Designing a minibinder against a DUF35 domain-containing protein

The binder covers a surface of the DUF35 domain-containing protein where strands display nonpolar and hydroxyl-bearing side chains, bordered by loops that carry prolines and charged residues. It is a minibinder of 64 residues that meets this surface with four strands and their loops. All structures and binding outcomes described here are computed, and none is measured.

Target sequence: MFSRVCKMSIEEQVIENAKNGKLLTHKCTECGYLHLSTAYFCRECGSKGFEDVLLDGIGKIATYTIITVPPAGFEKYTPYAFVVLEVDNSDLRISGFMAGIATPADLPVGTPAKITGFDERGIIIEKQ

Starting binder: QYEWYDIRITPAGAYIIEVELKNGNYIAVLVDKDDPSKPYGVVVEKDEISEEEIRKIVEEVLNR

Each step mutates the running best, initially the starting binder. Residues belong to the binder unless marked as the target's.

Step 1. Problem: What follows from isoleucine in place of Tyr40, histidine in place of Val43 and glutamine in place of Glu45? Solution: Predicted affinity decreases, and the start is retained. Originally Tyr40 touches target Ile67 and Pro71, Val43 nestles against the target's strands, and Glu45 forms a salt bridge with target Arg93. The variant cannot be placed reliably, so crowding by histidine and loss of the charge pair are only possible causes.

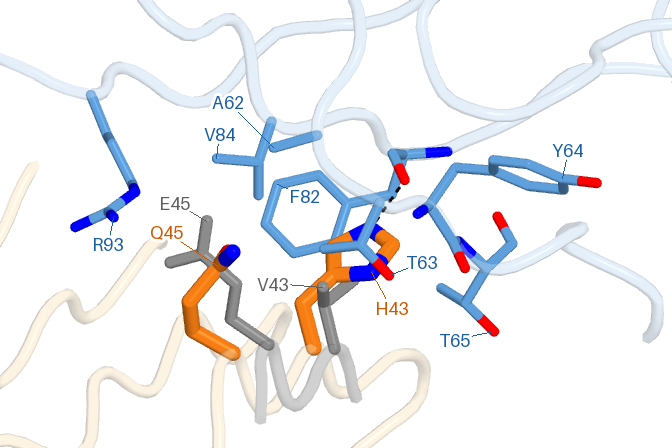
Histidine in place of Val43 and glutamine in place of Glu45 near target Tyr64 and Arg93, with old side chains gray, new ones orange and target residues blue. Only one of the repeated predictions is pictured each time, with dashes for its possible hydrogen bonds; the discussion ignores those that don't recur across predictions.

Step 2. Problem: What about aspartate in place of Trp4, glutamate in place of Leu30, and serine in place of both Gly41 and Val43? Solution: The design is about level by the score and is set aside. Asp4 pairs its charge with target Arg43, and Ser43 trades some packing for hydrogen bonds to target Thr65 and the backbone of target Phe82. Glu30 loses leucine's contact with target Phe97. Gains and losses may cancel.

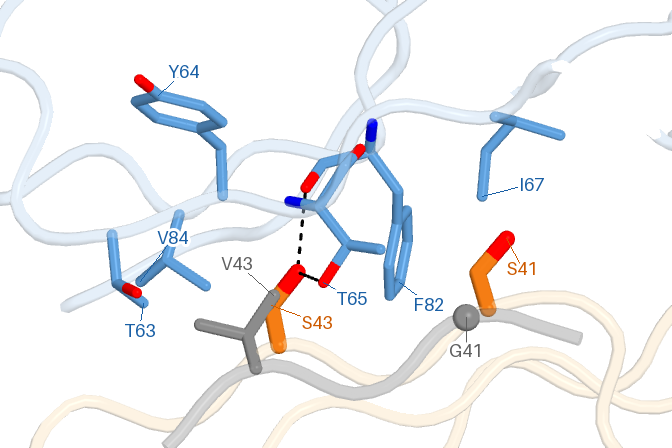
Serine in place of Val43 and Gly41, near target Thr65 and Phe82.

Step 3. Problem: How does the fourth strand take phenylalanine in place of both Tyr40 and Gly41? Solution: Predicted affinity barely moves, and neither mutation is kept. Gly41 only grazes target Thr65, Ile67 and Phe82. With no dependable structure for the variant, the contacts of the new rings are unknown.

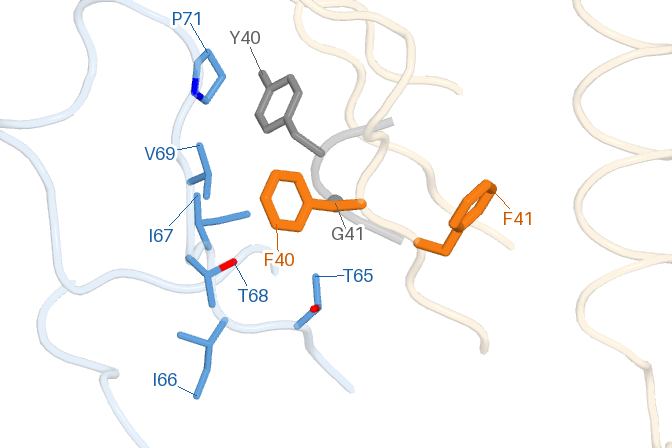
Phenylalanine in place of Tyr40 and Gly41, near target Ile67 and Pro71.

Step 4. Problem: What comes of serine in place of Tyr40 and threonine in place of Val42? Solution: The variant is about as likely to bind, by the model, so the start remains. Ser40 gives up target Ile67 but touches target Pro70 and Pro71 and hydrogen-bonds to the backbone of target Val69, perhaps compensating for the ring. Position 42 stays peripheral.

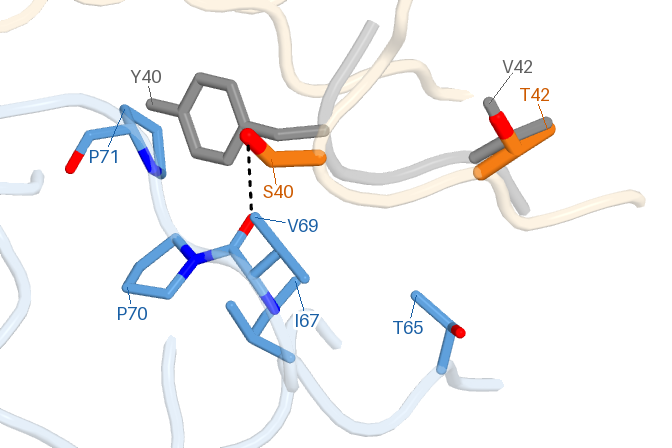
Serine in place of Tyr40 and threonine in place of Val42, near target Thr65 and Val69.

Step 5. Problem: What happens with glutamate in place of Thr10, methionine in place of Leu30, aspartate in place of Ser37 and phenylalanine in place of Tyr40? Solution: The result is inferior by the score and is dropped. In the running best, Thr10 rests on target Arg121 and Leu30 on target Phe82 and Phe97. The variant's position is too uncertain for contacts to explain the decline.

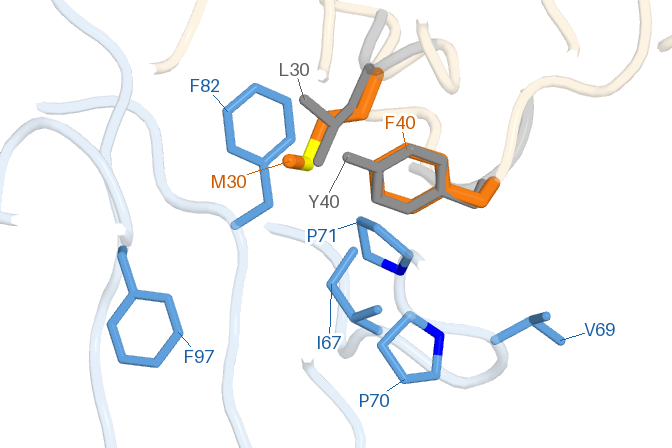
Phenylalanine in place of Tyr40 and methionine in place of Leu30, near target Pro71 and Phe97.

Step 6. Problem: How do aspartate in place of Trp4, valine in place of Ile16, isoleucine in place of Ala28 and tyrosine in place of Gly41 fare? Solution: By the model, binding is less likely, and the start stays. Ile16 and Ala28, on the middle strands, both lie against target Phe82. Added bulk at 28 might spoil that fit, but no trustworthy arrangement emerges to check this.

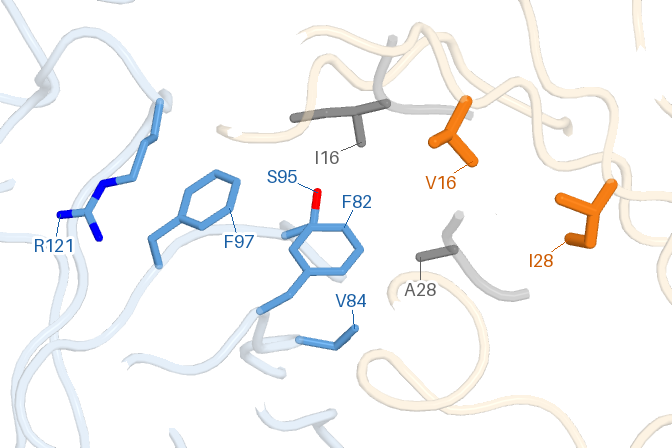
Isoleucine in place of Ala28 and valine in place of Ile16, overlaid on the earlier design's pose near target Phe82.

Step 7. Problem: What results from asparagine in place of Ala12, proline in place of Lys22 and serine in place of Tyr40? Solution: Predicted affinity holds roughly steady, and nothing carries forward. Asn12 still touches target Phe74 but loses the backbone hydrogen bond to target Glu120. New contacts along the target's loop, including Ser40's bond to target Val69, may offset this.

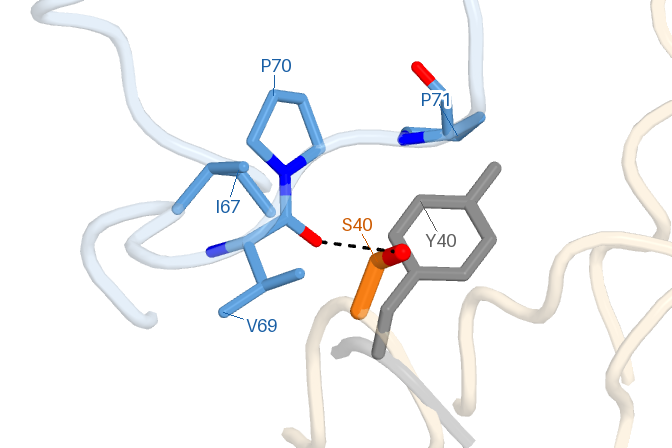
Serine in place of Tyr40, beside target Val69, Pro70 and Pro71.

Step 8. Problem: What about glutamine in place of Trp4, leucine in place of Asp6, and tyrosine in place of both Val44 and Glu45? Solution: By the score this is a near tie, leaving the running best unchanged. Tyr45 touches target Arg93 without the salt bridge. Gln4 hydrogen-bonds to the target's backbone, and Leu6 exchanges a hydrogen bond for packing against target Leu36 and Thr38. These first-strand contacts may make up the difference.

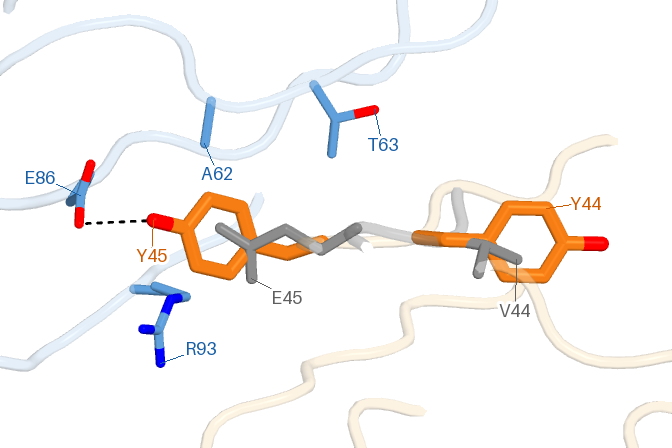
Tyrosine in place of Glu45 and Val44, near target Thr63 and Arg93.

Step 9. Problem: What follows from phenylalanine in place of Tyr26 and alanine in place of Val43? Solution: Predicted affinity increases greatly, making this the running best. Phe26 keeps tyrosine's contacts with target Val84 and Arg93. Ala43 retains target Thr63 and Tyr64 but no longer packs against target Thr65, Phe82 or Val84. Contacts alone do not explain the gain. A smaller side chain may let the strands settle together, or removing a hydroxyl may ease burial of the ring; neither mutation is tested alone.

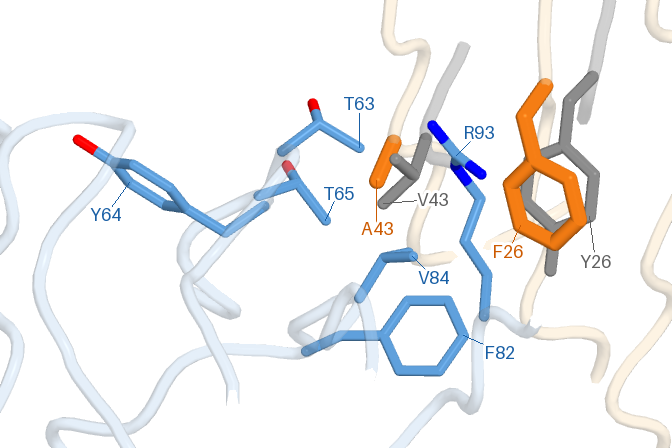
Alanine in place of Val43 and phenylalanine in place of Tyr26, near target Tyr64, Val84 and Arg93.

Step 10. Problem: What happens with asparagine in place of Glu18 and phenylalanine in place of Glu45? Solution: The design is far less likely to bind, by the model, and is discarded. The shorter Asn18 still bonds to target Ser95 but misses its backbone. Phe45 preserves packing yet cannot form a salt bridge with target Arg93. Either polar loss could matter.

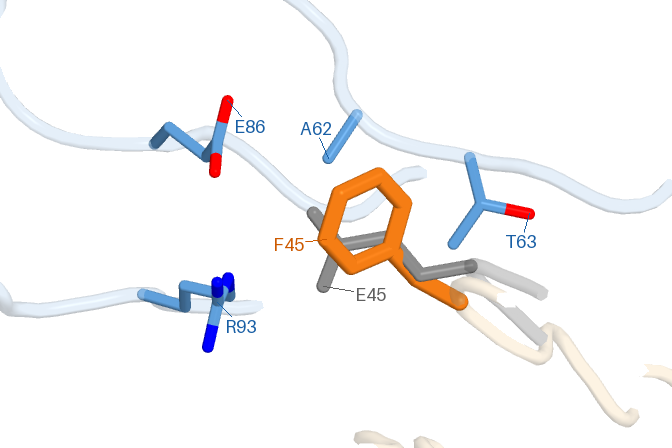
Phenylalanine in place of Glu45, near target Glu86 and Arg93.

Step 11. Problem: How do tyrosine in place of Pro11, histidine in place of Phe26, isoleucine in place of Leu30 and methionine in place of Glu45 fare? Solution: Far inferior by the score, the set is rejected. Tyr11 loses proline's contact with target Phe118, neighboring Ala12 loses its backbone bond, and Met45 lacks the salt bridge. His26 and Ile30 keep the same partners, which suggests, without proving, that the loop mutations are costly.

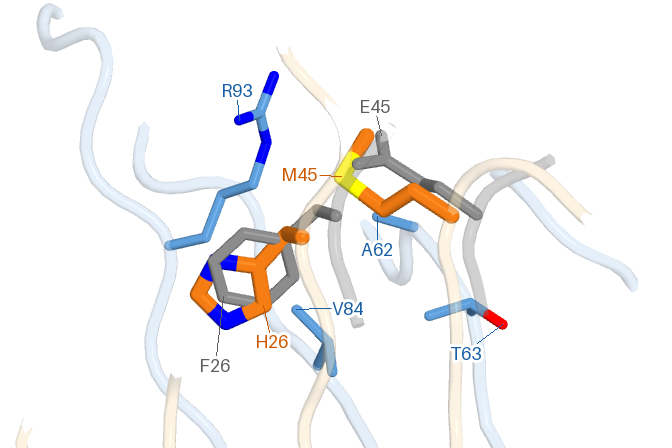
Methionine in place of Glu45 and histidine in place of Phe26, near target Val84 and Arg93.

Step 12. Problem: What comes of tryptophan in place of Tyr5 and valine in place of Glu45? Solution: Predicted affinity decreases sharply, and both are dropped. Position 5 hardly meets the target in either design, while Val45 loses target Ala62 and Arg93, keeping only target Thr63. This points to glutamate's charge and reach, although step 8 shows that its loss can be tolerated in another setting.

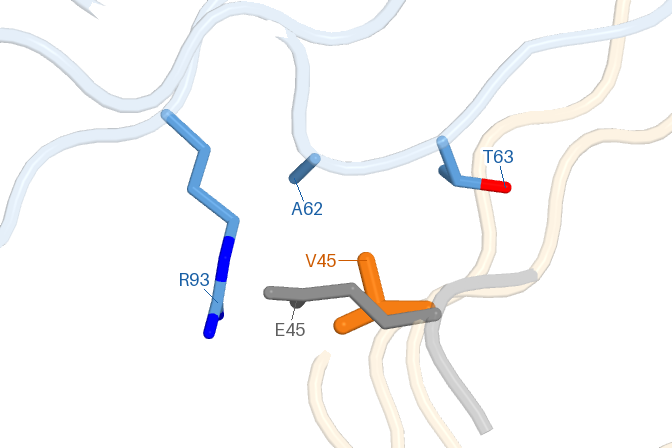
Valine in place of Glu45, near target Ala62, Thr63 and Arg93.

Step 13. Problem: What results from asparagine in place of Asp6, threonine in place of Ala14, aspartate in place of Glu20 and phenylalanine in place of Tyr40? Solution: This design is superior by the score and becomes the running best. Asp20 forms a salt bridge with target Arg43, where Glu20 has no lasting contact. Asn6 keeps the hydrogen bond to target Thr38 and adds target Leu36. Thr14 makes no stable contact and Phe40 stays on target Pro71, so the new charge pair is a plausible contributor.

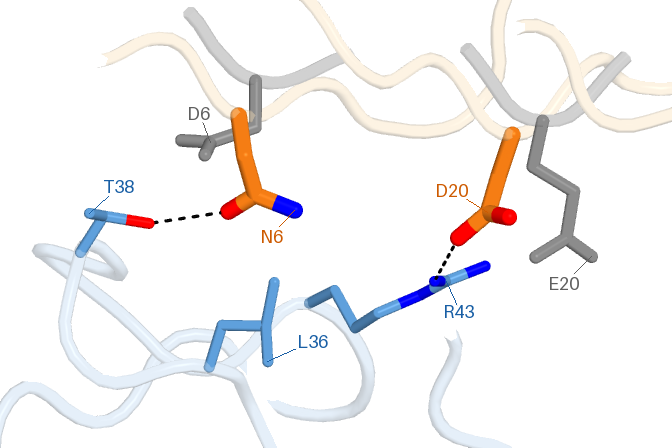
Asparagine in place of Asp6 and aspartate in place of Glu20, near target Leu36, Thr38 and Arg43.

Step 14. Problem: What about glutamate in place of Pro11, alanine in place of both Glu18 and Val44, and glutamine in place of Glu45? Solution: Binding becomes much less likely, by the model, and the running best stands. The mutations replace side chains that engage target Phe118, Ser95 and Arg93. Several anchors may fail together, though the variant has no reliable placement to confirm it.

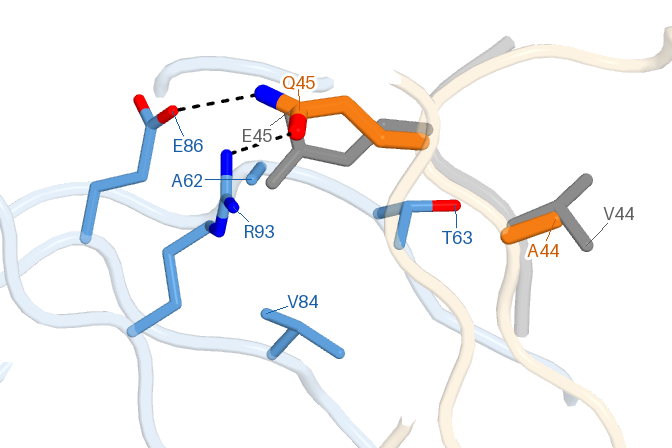
Glutamine in place of Glu45 and alanine in place of Val44, near target Thr63 and Arg93.

Step 15. Problem: How does the first strand take aspartate in place of both Glu3 and Asn6? Solution: Predicted affinity is essentially unchanged, and neither is adopted. Position 3 only brushes target Arg43 either way, and Asp6 keeps asparagine's contacts with target Leu36 and Thr38. This reversal suggests that Asn6 contributes little to the gain in step 13.

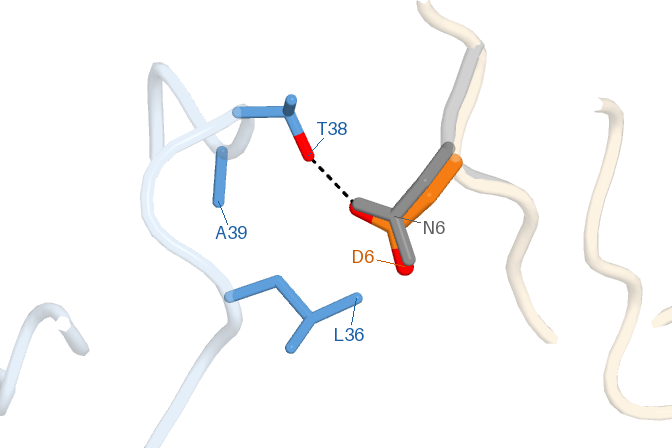
Aspartate in place of Asn6, near target Leu36 and Thr38.

Step 16. Problem: What follows from leucine in place of Ala12, glutamate in place of Asp20 and tyrosine in place of Phe40? Solution: The variant is inferior by the score and is not kept. Glu20 preserves the bridge to target Arg43, and Tyr40 touches target Pro70 and Pro71. Leu12 loses the backbone bond to target Glu120, and Trp4 leaves target Phe41. That bond also disappears in steps 7 and 8 without a net penalty, so the cause is unclear.

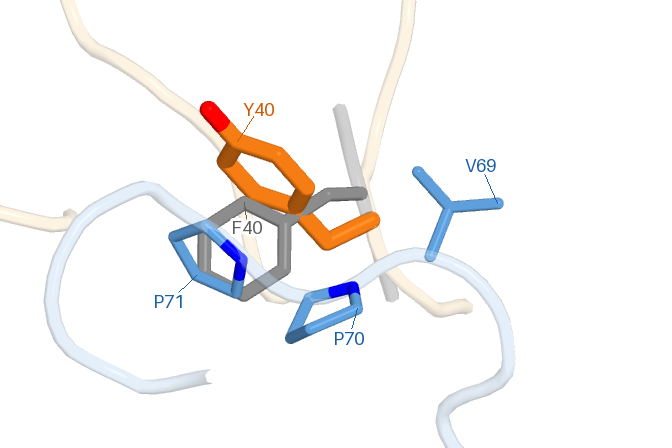
Tyrosine in place of Phe40, beside target Pro70 and Pro71.

Step 17. Problem: What happens with phenylalanine in place of Leu30, arginine in place of Lys38 and glutamine in place of Arg64? Solution: Predicted affinity increases, and all three enter the running best. Phe30 keeps target Phe82 and Phe97 and also reaches target Ile67 and Pro71. Arg8, Thr14 and Phe40 gain packing, though Ala12's backbone bond goes. Since loop positions 38 and 64 have no persistent target contact, the likeliest explanation is that the larger ring fills a nonpolar hollow.

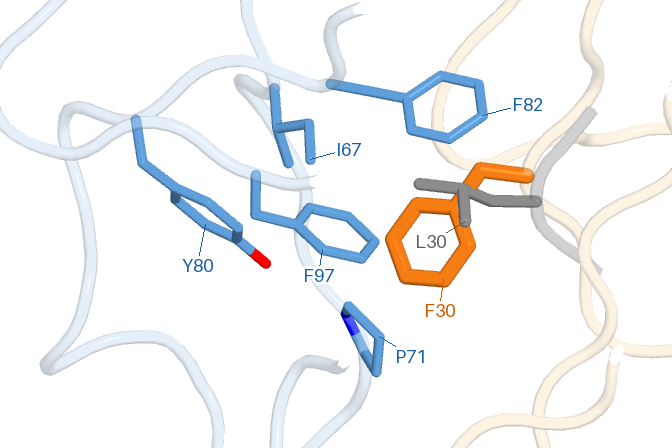
Phenylalanine in place of Leu30, among target Ile67, Pro71, Phe82 and Phe97.

Step 18. Problem: What comes of leucine in place of Asp20 and glycine in place of Ala43? Solution: By the model, the design is less likely to bind, and both mutations are dropped. Target Arg43 loses its salt bridges from positions 20 and 3, while glycine, lacking alanine's methyl group, merely skims target Thr63 and Phe82. Lost charge pairing, lost packing or both may be responsible.

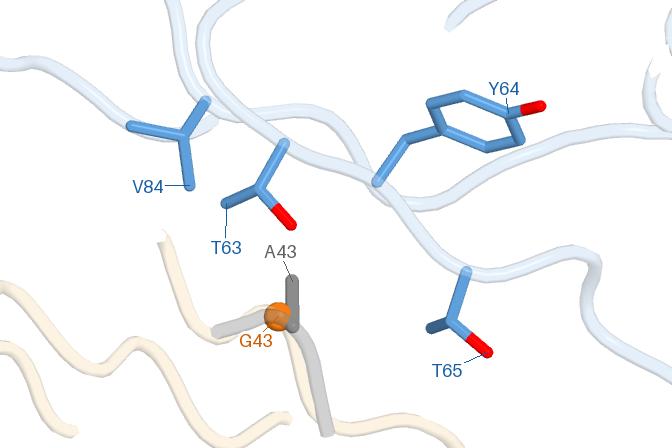
Glycine in place of Ala43, near target Thr63 and Tyr64.

The best design overall comes from step 17 and combines the mutations of steps 9, 13 and 17. It is far superior to the start by the score, and its interface is predicted with confidence.

Final binder: QYEWYNIRITPAGTYIIEVDLKNGNFIAVFVDKDDPSRPFGVAVEKDEISEEEIRKIVEEVLNQ

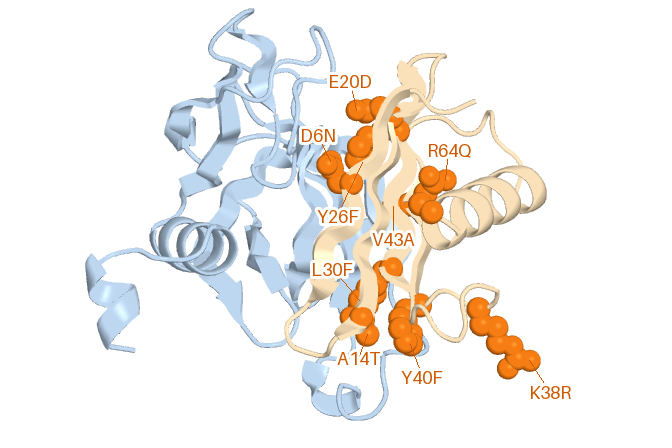
The final complex, with the target pale blue, the binder pale orange and side chains that differ from the start as orange spheres.

Against this target, the predictions favor a nonpolar center. Phe30 spans target Ile67, Pro71, Phe82 and Phe97, Ile16 and Ala28 adjoin target Phe82, and Phe26 covers target Val84 and Arg93. Position 43 appears to suit alanine, small but still able to pack, beside Val44's backbone hydrogen bond to target Thr63.

Around that center they favor Glu45 paired with target Arg93, an acidic residue at 20 for target Arg43, Glu18 reaching the backbone of target Ser95, and Pro11 against target Phe118. Positions 6 and 40 seem more forgiving. The predictions argue against removing those acidic side chains or Pro11, against histidine or glycine at 43 and, more tentatively, against bulk at 28. Because every step combines mutations, each preference remains an inference.